The target was small ribosomal subunit protein bS6: MRPYEVMYILRPDLEEEAIKELVSRFQDVVTSRGGEITQLNEMGRRRLAYKIDHFREGYYVVMNFNSDPEASTELDRVLKISDAVIRHMIIRDDE

The starting design was an 85-residue minibinder: SKETMKKLAKKFVKLAGKNPLEAKKIIKKMVELAKEMPEEEWKEVKKEIKELVEERGEELKEKGKEDEFSALAILFNQLLDSVDQ

Predicted starting complex, target first:
Amino acid sequence: MRPYEVMYILRPDLEEEAIKELVSRFQDVVTSRGGEITQLNEMGRRRLAYKIDHFREGYYVVMNFNSDPEASTELDRVLKISDAVIRHMIIRDDE
Amino acid sequence: SKETMKKLAKKFVKLAGKNPLEAKKIIKKMVELAKEMPEEEWKEVKKEIKELVEERGEELKEKGKEDEFSALAILFNQLLDSVDQ
Repeated sequence: MRPYEVMYILRPDLEEEAIKELVSRFQDVVTSRGGEITQLNEMGRRRLAYKIDHFREGYYVVMNFNSDPEASTELDRVLKISDAVIRHMIIRDDE
Repeated sequence: SKETMKKLAKKFVKLAGKNPLEAKKIIKKMVELAKEMPEEEWKEVKKEIKELVEERGEELKEKGKEDEFSALAILFNQLLDSVDQ
């Protein structure tokens, strides 16, 4: 297993319940494939000082996890197809 | 110093889309330096960094390099959030 970090930004117009469901869903993608969540930081609604795709606000989440590459690849796929995700980035956090 | 920060910013915009892990390390250094800078000095340098990021961002969008743009935009917003709160 290798350490990963994902940062994703959710649309600002989501209600709290929808945000919690999405965050849980992305965690489940990792855990259902034998991964382990090591840290989850819901940074919350932030003004995007550098706006993205006309959004001036977004809900920031940073999640650290240990997994095999398969779980990271599937998480990337799920984030890409989610209408609620403005942008995301996955990094292998092993230097 | 302002000059060190400008060098790091130029490195950041080159690497953000191509080597995000290394670009993140640069962001961490930039955060540390920014927190040690006088507020007025940071405000001036921040404006210059934003111009570099905007120029690179437009270039990446024009070339259709969306994943590289995502890395640039995410990391730059992380820099600003970490320094300015």

The site comprised a β-sheet face of the target, bearing nonpolar M7, M89 and I91 alongside charged E5, R46 and R87, and a loop carrying L48, A49, Y50 and I52. The binder laid helix 4 across both regions, supported by helices 2 and 3.

All structures and outcomes described here were computed, not measured. Each step altered the best design so far, called the template, and every substitution was in the binder.

## Step 1: E66D, E68A, L80V

In helix 4, E66 formed a salt bridge and a backbone hydrogen bond with target R87, E68 had no stable partner, and L80 lay against target A49. Predicted binding by the variant trailed that of the template. The binder shifted: A68 met target M89, V80 lost contact, and S70 lost its hydrogen bond to target R87, although D66 kept the salt bridge. The rearrangement probably cost more than it gained.

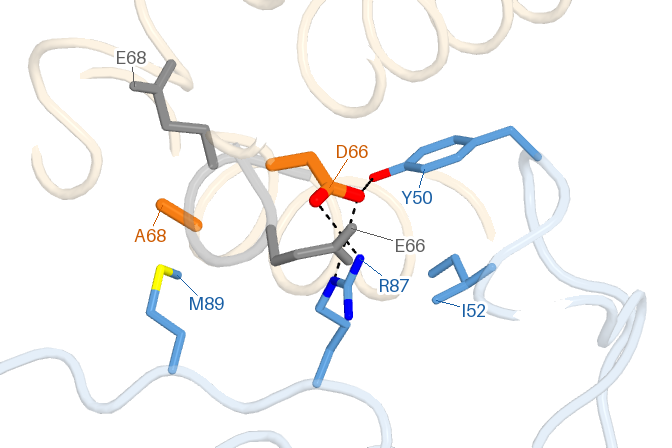
E66D and E68A (old side chains gray, new orange) near target Y50, I52, R87 and M89 (blue), with the old binder overlaid on the new pose. These views use one predicted model apiece and draw its polar contacts as dashes; only those that persist from model to model count as bonds in the text.

## Step 2: K24W

K24, in helix 2, paired with target E5 and rested on target I91. With tryptophan there, predicted affinity diminished sharply, and the binder could not be placed reliably. Lysine offers a positive charge on a flexible nonpolar stem, a combination that a bulky, neutral ring probably could not replace.

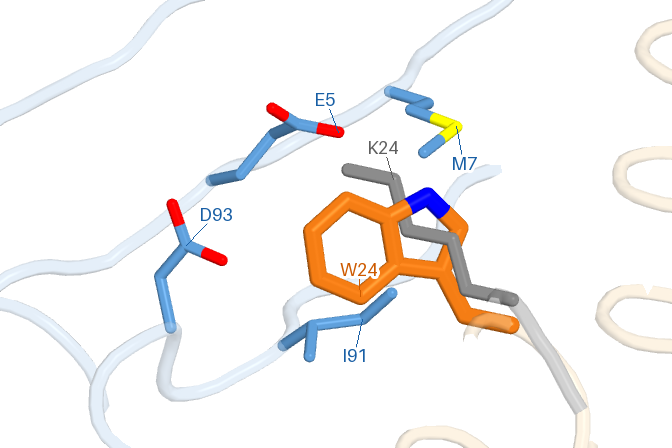
K24W near target E5, M7, I91 and D93.

## Step 3: L72M, F76L, Q78M

Along helix 4, L72 made no lasting contact, F76 touched target Y50, and Q78 touched target M7. The variant was predicted to lose affinity. M78 still met target M7, but L76 only grazed target Y50, and A73 parted from target Y50 and I52. Looser packing against the loop may explain the loss.

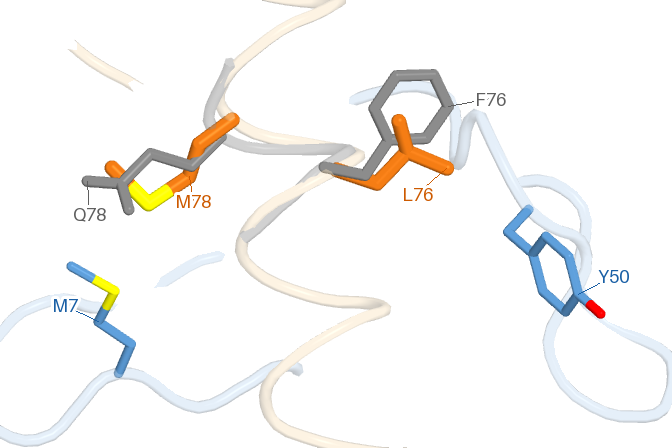
F76L and Q78M near target M7 and Y50.

## Step 4: Q78M

Only Q78, the neighbor of target M7, was replaced. The substitution was predicted to be highly beneficial for binding, and the variant became the template. M78 kept the same partner, so the gain probably came from chemistry: methionine packs against methionine without burying a polar amide. The result also implicated L72M, F76L or both in the preceding loss.

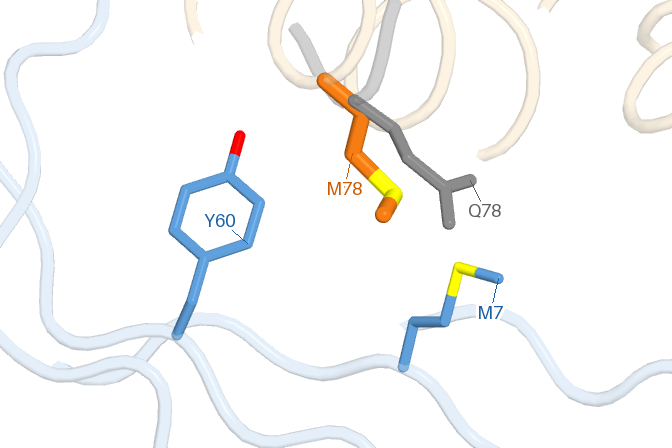
Q78M near target M7 and Y60.

## Step 5: I26L

I26, in helix 2, had no persistent contact with the target. Modelled binding by the variant resembled that of the template, which was kept. Leucine made no contact either, consistent with a conservative exchange outside the interface.

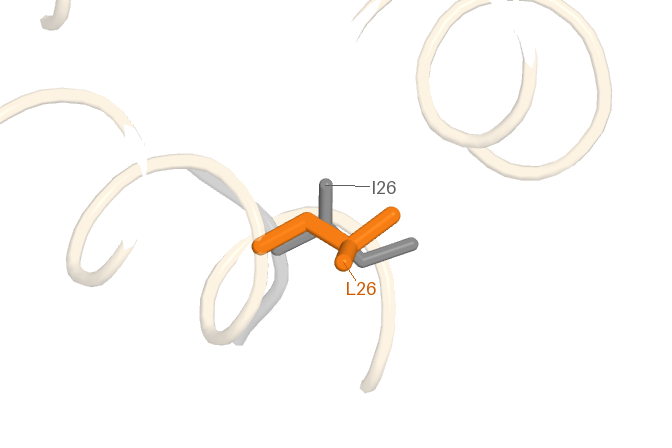
I26L, with no target residue near enough to show.

## Step 6: P20I, A71V, I74R

P20 in helix 2 touched target I91, while in helix 4, A71 touched target M89 and I74 nestled among target M7, R87, H88 and M89. Computed affinity fell far below the template's, and no dependable binding mode emerged. Burying arginine's charge in largely nonpolar surroundings was a plausible cause, although I74R was not tested alone.

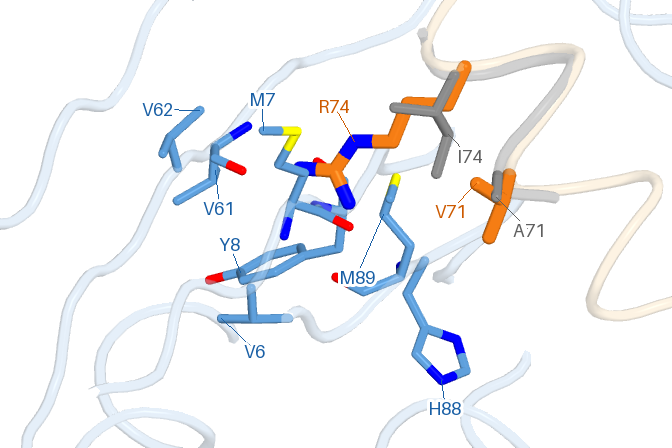
I74R and A71V, overlaid on the earlier pose, near target residues including M7, V62, H88 and M89.

## Step 7: E22I, K24L, K61H

E22 in helix 2 had no regular partner, whereas K24 paired with target E5 and touched target M7 and I91. K61 in helix 3 bridged to target D53 but lay near the like charge of target R87. The variant was expected to lose much of its affinity, and its placement was uncertain. As in step 2, removing the charge of K24 may have contributed.

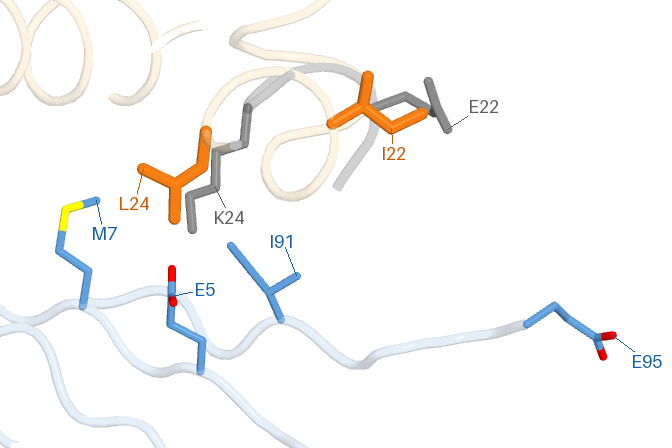
K24L and E22I near target E5, M7, I91 and E95.

## Step 8: E22K, D67G, S70E

E22 lay outside the interface. In helix 4, D67 formed a salt bridge with target K80, and S70 hydrogen-bonded to target R87. Together the substitutions were predicted to be severely detrimental, leaving no trustworthy arrangement of the complex. Glycine cannot form that bridge and tends to loosen helices, while glutamate may have been too long for serine's place.

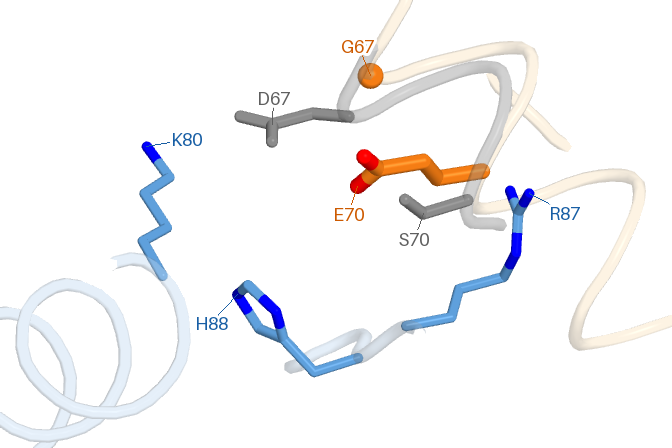
S70E and D67G near target K80, R87 and H88.

## Step 9: K50L, E66D, A71V

Binder K50, in helix 3, grazed target A49, while E66 held target R87 and A71 touched target M89. Predicted binding surpassed that of the template, and all three substitutions were carried forward. L50 settled against target Y50, V71 stayed on target M89, and M78 reached target M43. D66 kept the backbone hydrogen bond without the salt bridge. Better nonpolar packing may have outweighed the lost charge pairs, which included K61 with target D53.

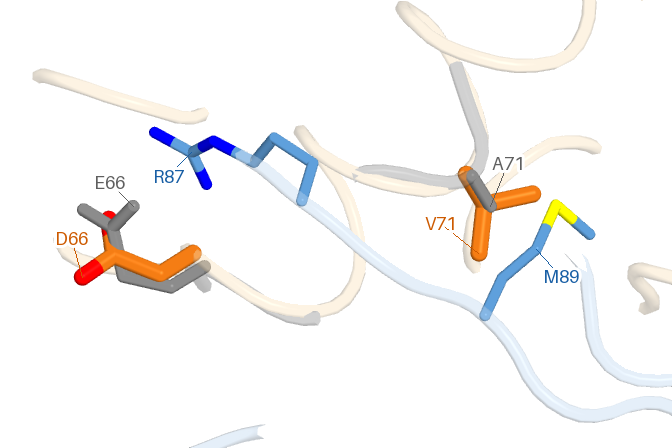
E66D and A71V near target R87 and M89.

## Step 10: L15E, L60F, E68A

L15, L60 and E68, in helices 1, 3 and 4, all lacked stable target contacts. Predicted affinity diminished greatly versus the template. A68 met target M89 and the binder moved, drawing L50 and V53 off target Y50 and K24 off target I91. The resemblance to step 1 cast suspicion on E68A.

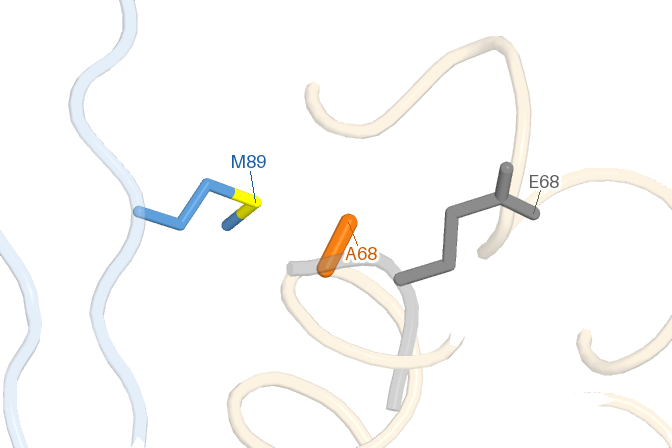
E68A near target M89, with the old binder overlaid on the new pose.

## Step 11: P20A, E22K, E32K

In helix 2, P20 only brushed target M89 and I91, and neither glutamate engaged the target. The variant was predicted to keep roughly the template's affinity and was not adopted. A20 brushed the same residues and both lysines remained free, suggesting that these peripheral sites tolerated even charge reversal.

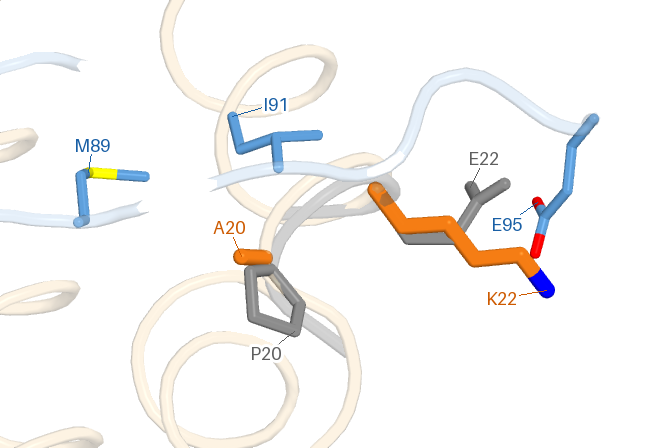
P20A and E22K near target M89, I91 and E95.

## Step 12: L21K, D67G, V71L

L21 in helix 2 lay against target I91 and E95, D67 paired with target K80, and V71 touched target M89. The combination was modelled as strongly detrimental to binding, with no reliable docking position. D67G had now featured in two large losses, although a charge at position 21 or crowding at position 71 could also have been responsible.

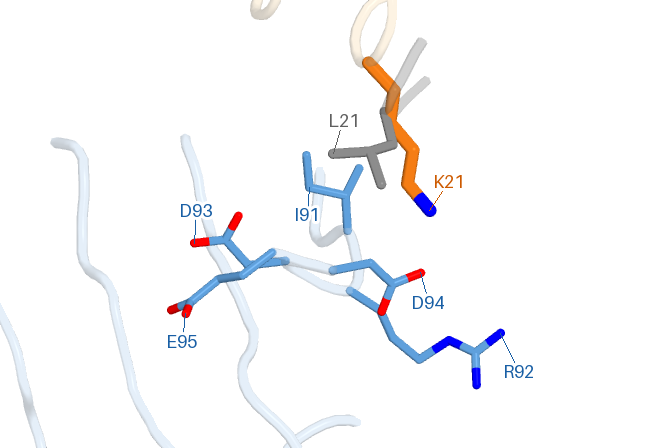
L21K near target I91, R92, D93, D94 and E95.

## Step 13: L50S, V53W, Q85D

L50 and V53 in helix 3 both pressed against target Y50, and terminal Q85 skimmed target R47. Computed binding trailed far behind that of the template. S50 and D85 made no lasting contacts, W53 scarcely reached the loop, and the displaced binder lost the bonds from D66 to target R87 and from D67 to target K80. Shrinking one side chain while enlarging its neighbor probably spoiled the seat for the tyrosine ring.

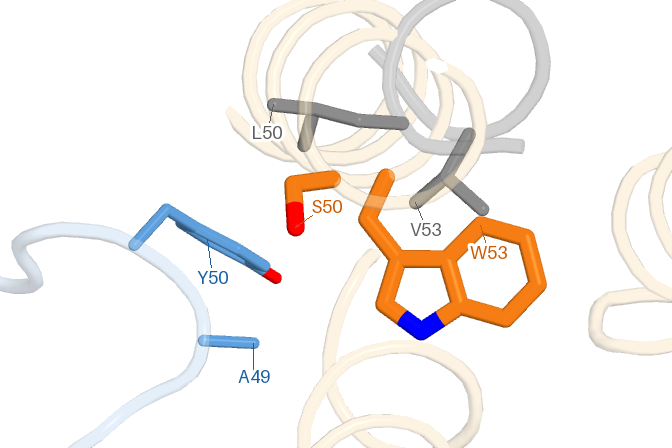
V53W and L50S near target A49 and Y50.

## Step 14: L21S, F69K, L75G

L21 touched target I91 and E95. In helix 4, F69 contacted target Y50 and R87, and L75 covered target M89. Expected affinity dropped steeply, and the complex could not be modelled with confidence. Removing three hydrophobic side chains probably stripped away too much packing, and lysine may also have repelled target R87.

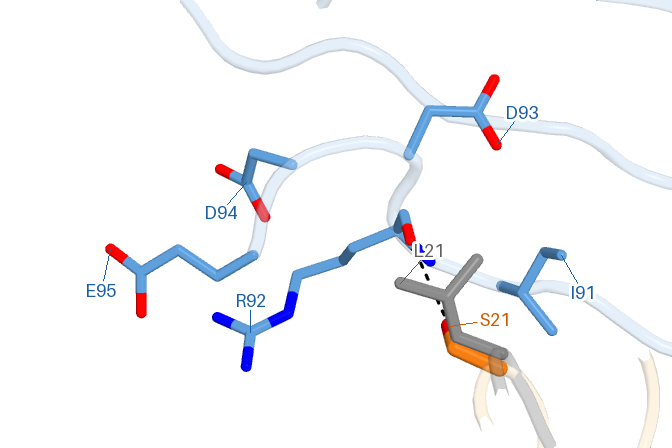
L21S near target I91, R92, D93, D94 and E95.

## Step 15: E68A

E68, still without a stable target partner, was replaced alone. The variant was predicted to suffer a large loss of affinity. Again A68 met target M89, the binder shifted, and L50 and V53 left target Y50. This substitution thus sufficed to reproduce the main changes of step 10. Glutamate may have disfavored the alternative pose because its charge would be costly to bury against methionine.

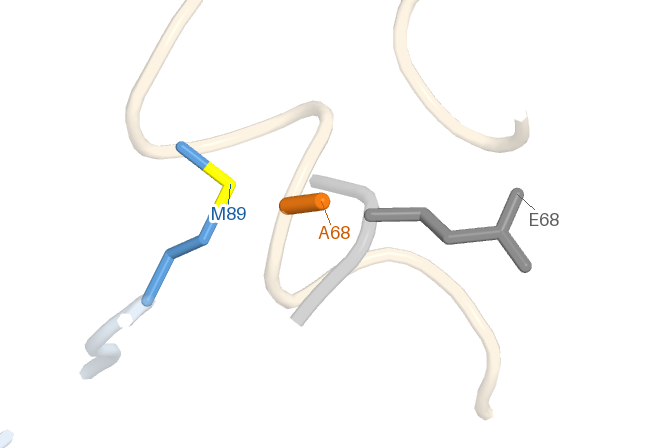
E68A beside target M89, with the old binder superimposed on the new pose.

## Step 16: V45A

V45 lay in helix 3, outside the interface. Its replacement was predicted to be about neutral for binding, and the template stood. Alanine also made no contact, so the smaller side chain presumably left the binding surface intact.

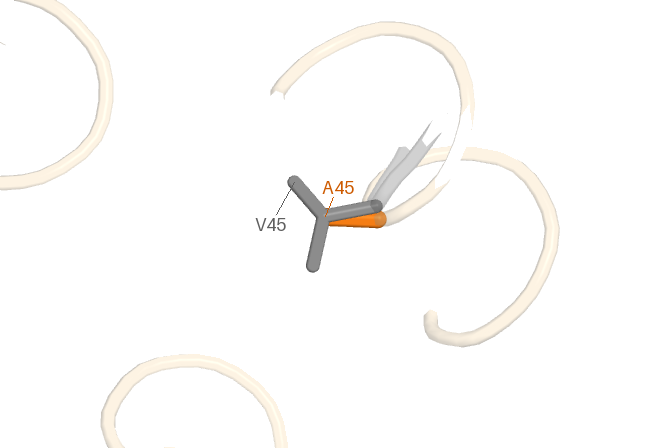
V45A, with no target residue close enough to draw.

## Step 17: V31Q, L60F, L80V

V31 in helix 2 and L60 in helix 3 had no regular target partners, while L80 rested on target A49. Predicted binding surpassed that of the template, and the variant replaced it. Q31 and F60 stayed off the target, and V80 kept the contact it had lacked in step 1. Elsewhere, E54, I74 and L75 gained contacts with target Y50, I9 and M7, respectively, while L21 left target I91. Subtle repacking may have helped, but the contacts did not reveal which substitution was responsible.

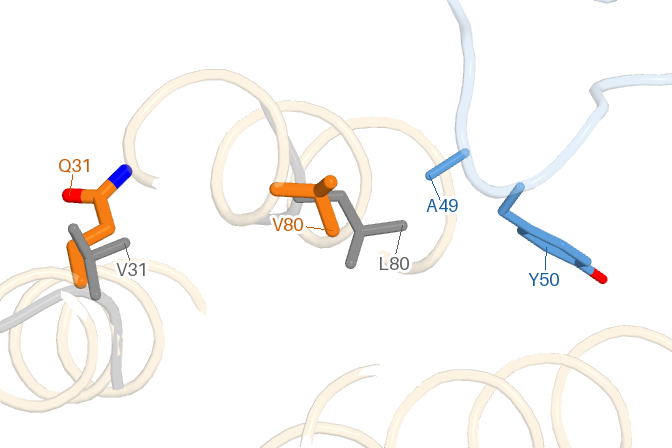
L80V and V31Q, shown with target A49 and Y50.

## Step 18: V45A

V45, still clear of the target, was replaced in the new template. Computed affinity was essentially retained, and the substitution was not carried forward. A45 again found no partner, suggesting that either side chain suited this position.

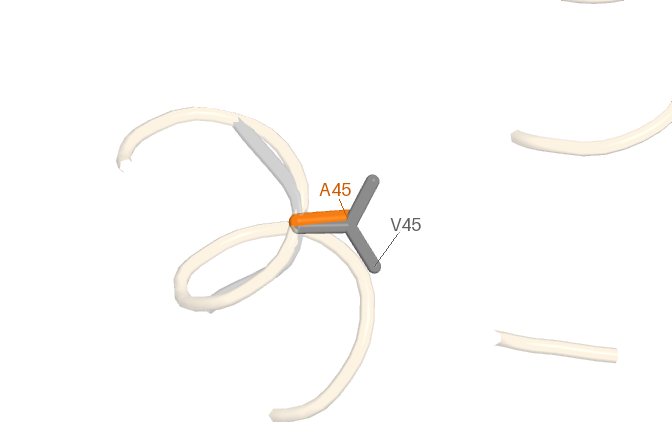
V45A, with no target residue within drawing range.

## What the predictions favored

The best design combined V31Q, K50L, L60F, E66D, A71V, Q78M and L80V. It had a confidently modelled interface and was predicted to bind far better than the starting design.

Its sequence was: SKETMKKLAKKFVKLAGKNPLEAKKIIKKMQELAKEMPEEEWKEVKKEILELVEERGEEFKEKGKDDEFSVLAILFNMLVDSVDQ

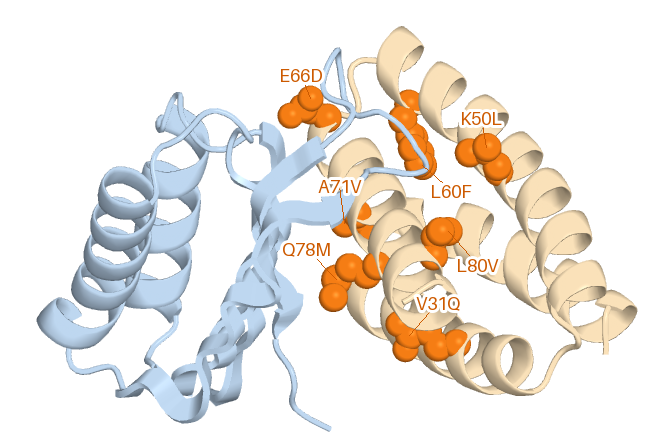
The final complex, with the target pale blue, the binder pale orange and side chains that differ from the start as orange spheres.

The predictions favored a nonpolar face on helix 4 against the target's sheet, with V71, I74, L75 and M78 covering target M7 and M89. Methionine at position 78 was the only gain traced to a single substitution. Target Y50 was best surrounded by aliphatic L50, V53 and A73 and aromatic F69 and F76, with binder N77 hydrogen-bonding to the loop's backbone.

Around this core, the favored design placed complementary polar groups: positive K24 against target E5, acidic D66 and small, hydrogen-bonding S70 against target R87, and acidic D81 against target R46.

The clearest changes to avoid were tryptophan at position 24 and alanine at position 68, where glutamate appeared to steer the pose without steadily touching the target. Combined substitutions also argued, less directly, against charges at positions 69 and 74, glycine in helix 4, and disrupting the packing around target Y50.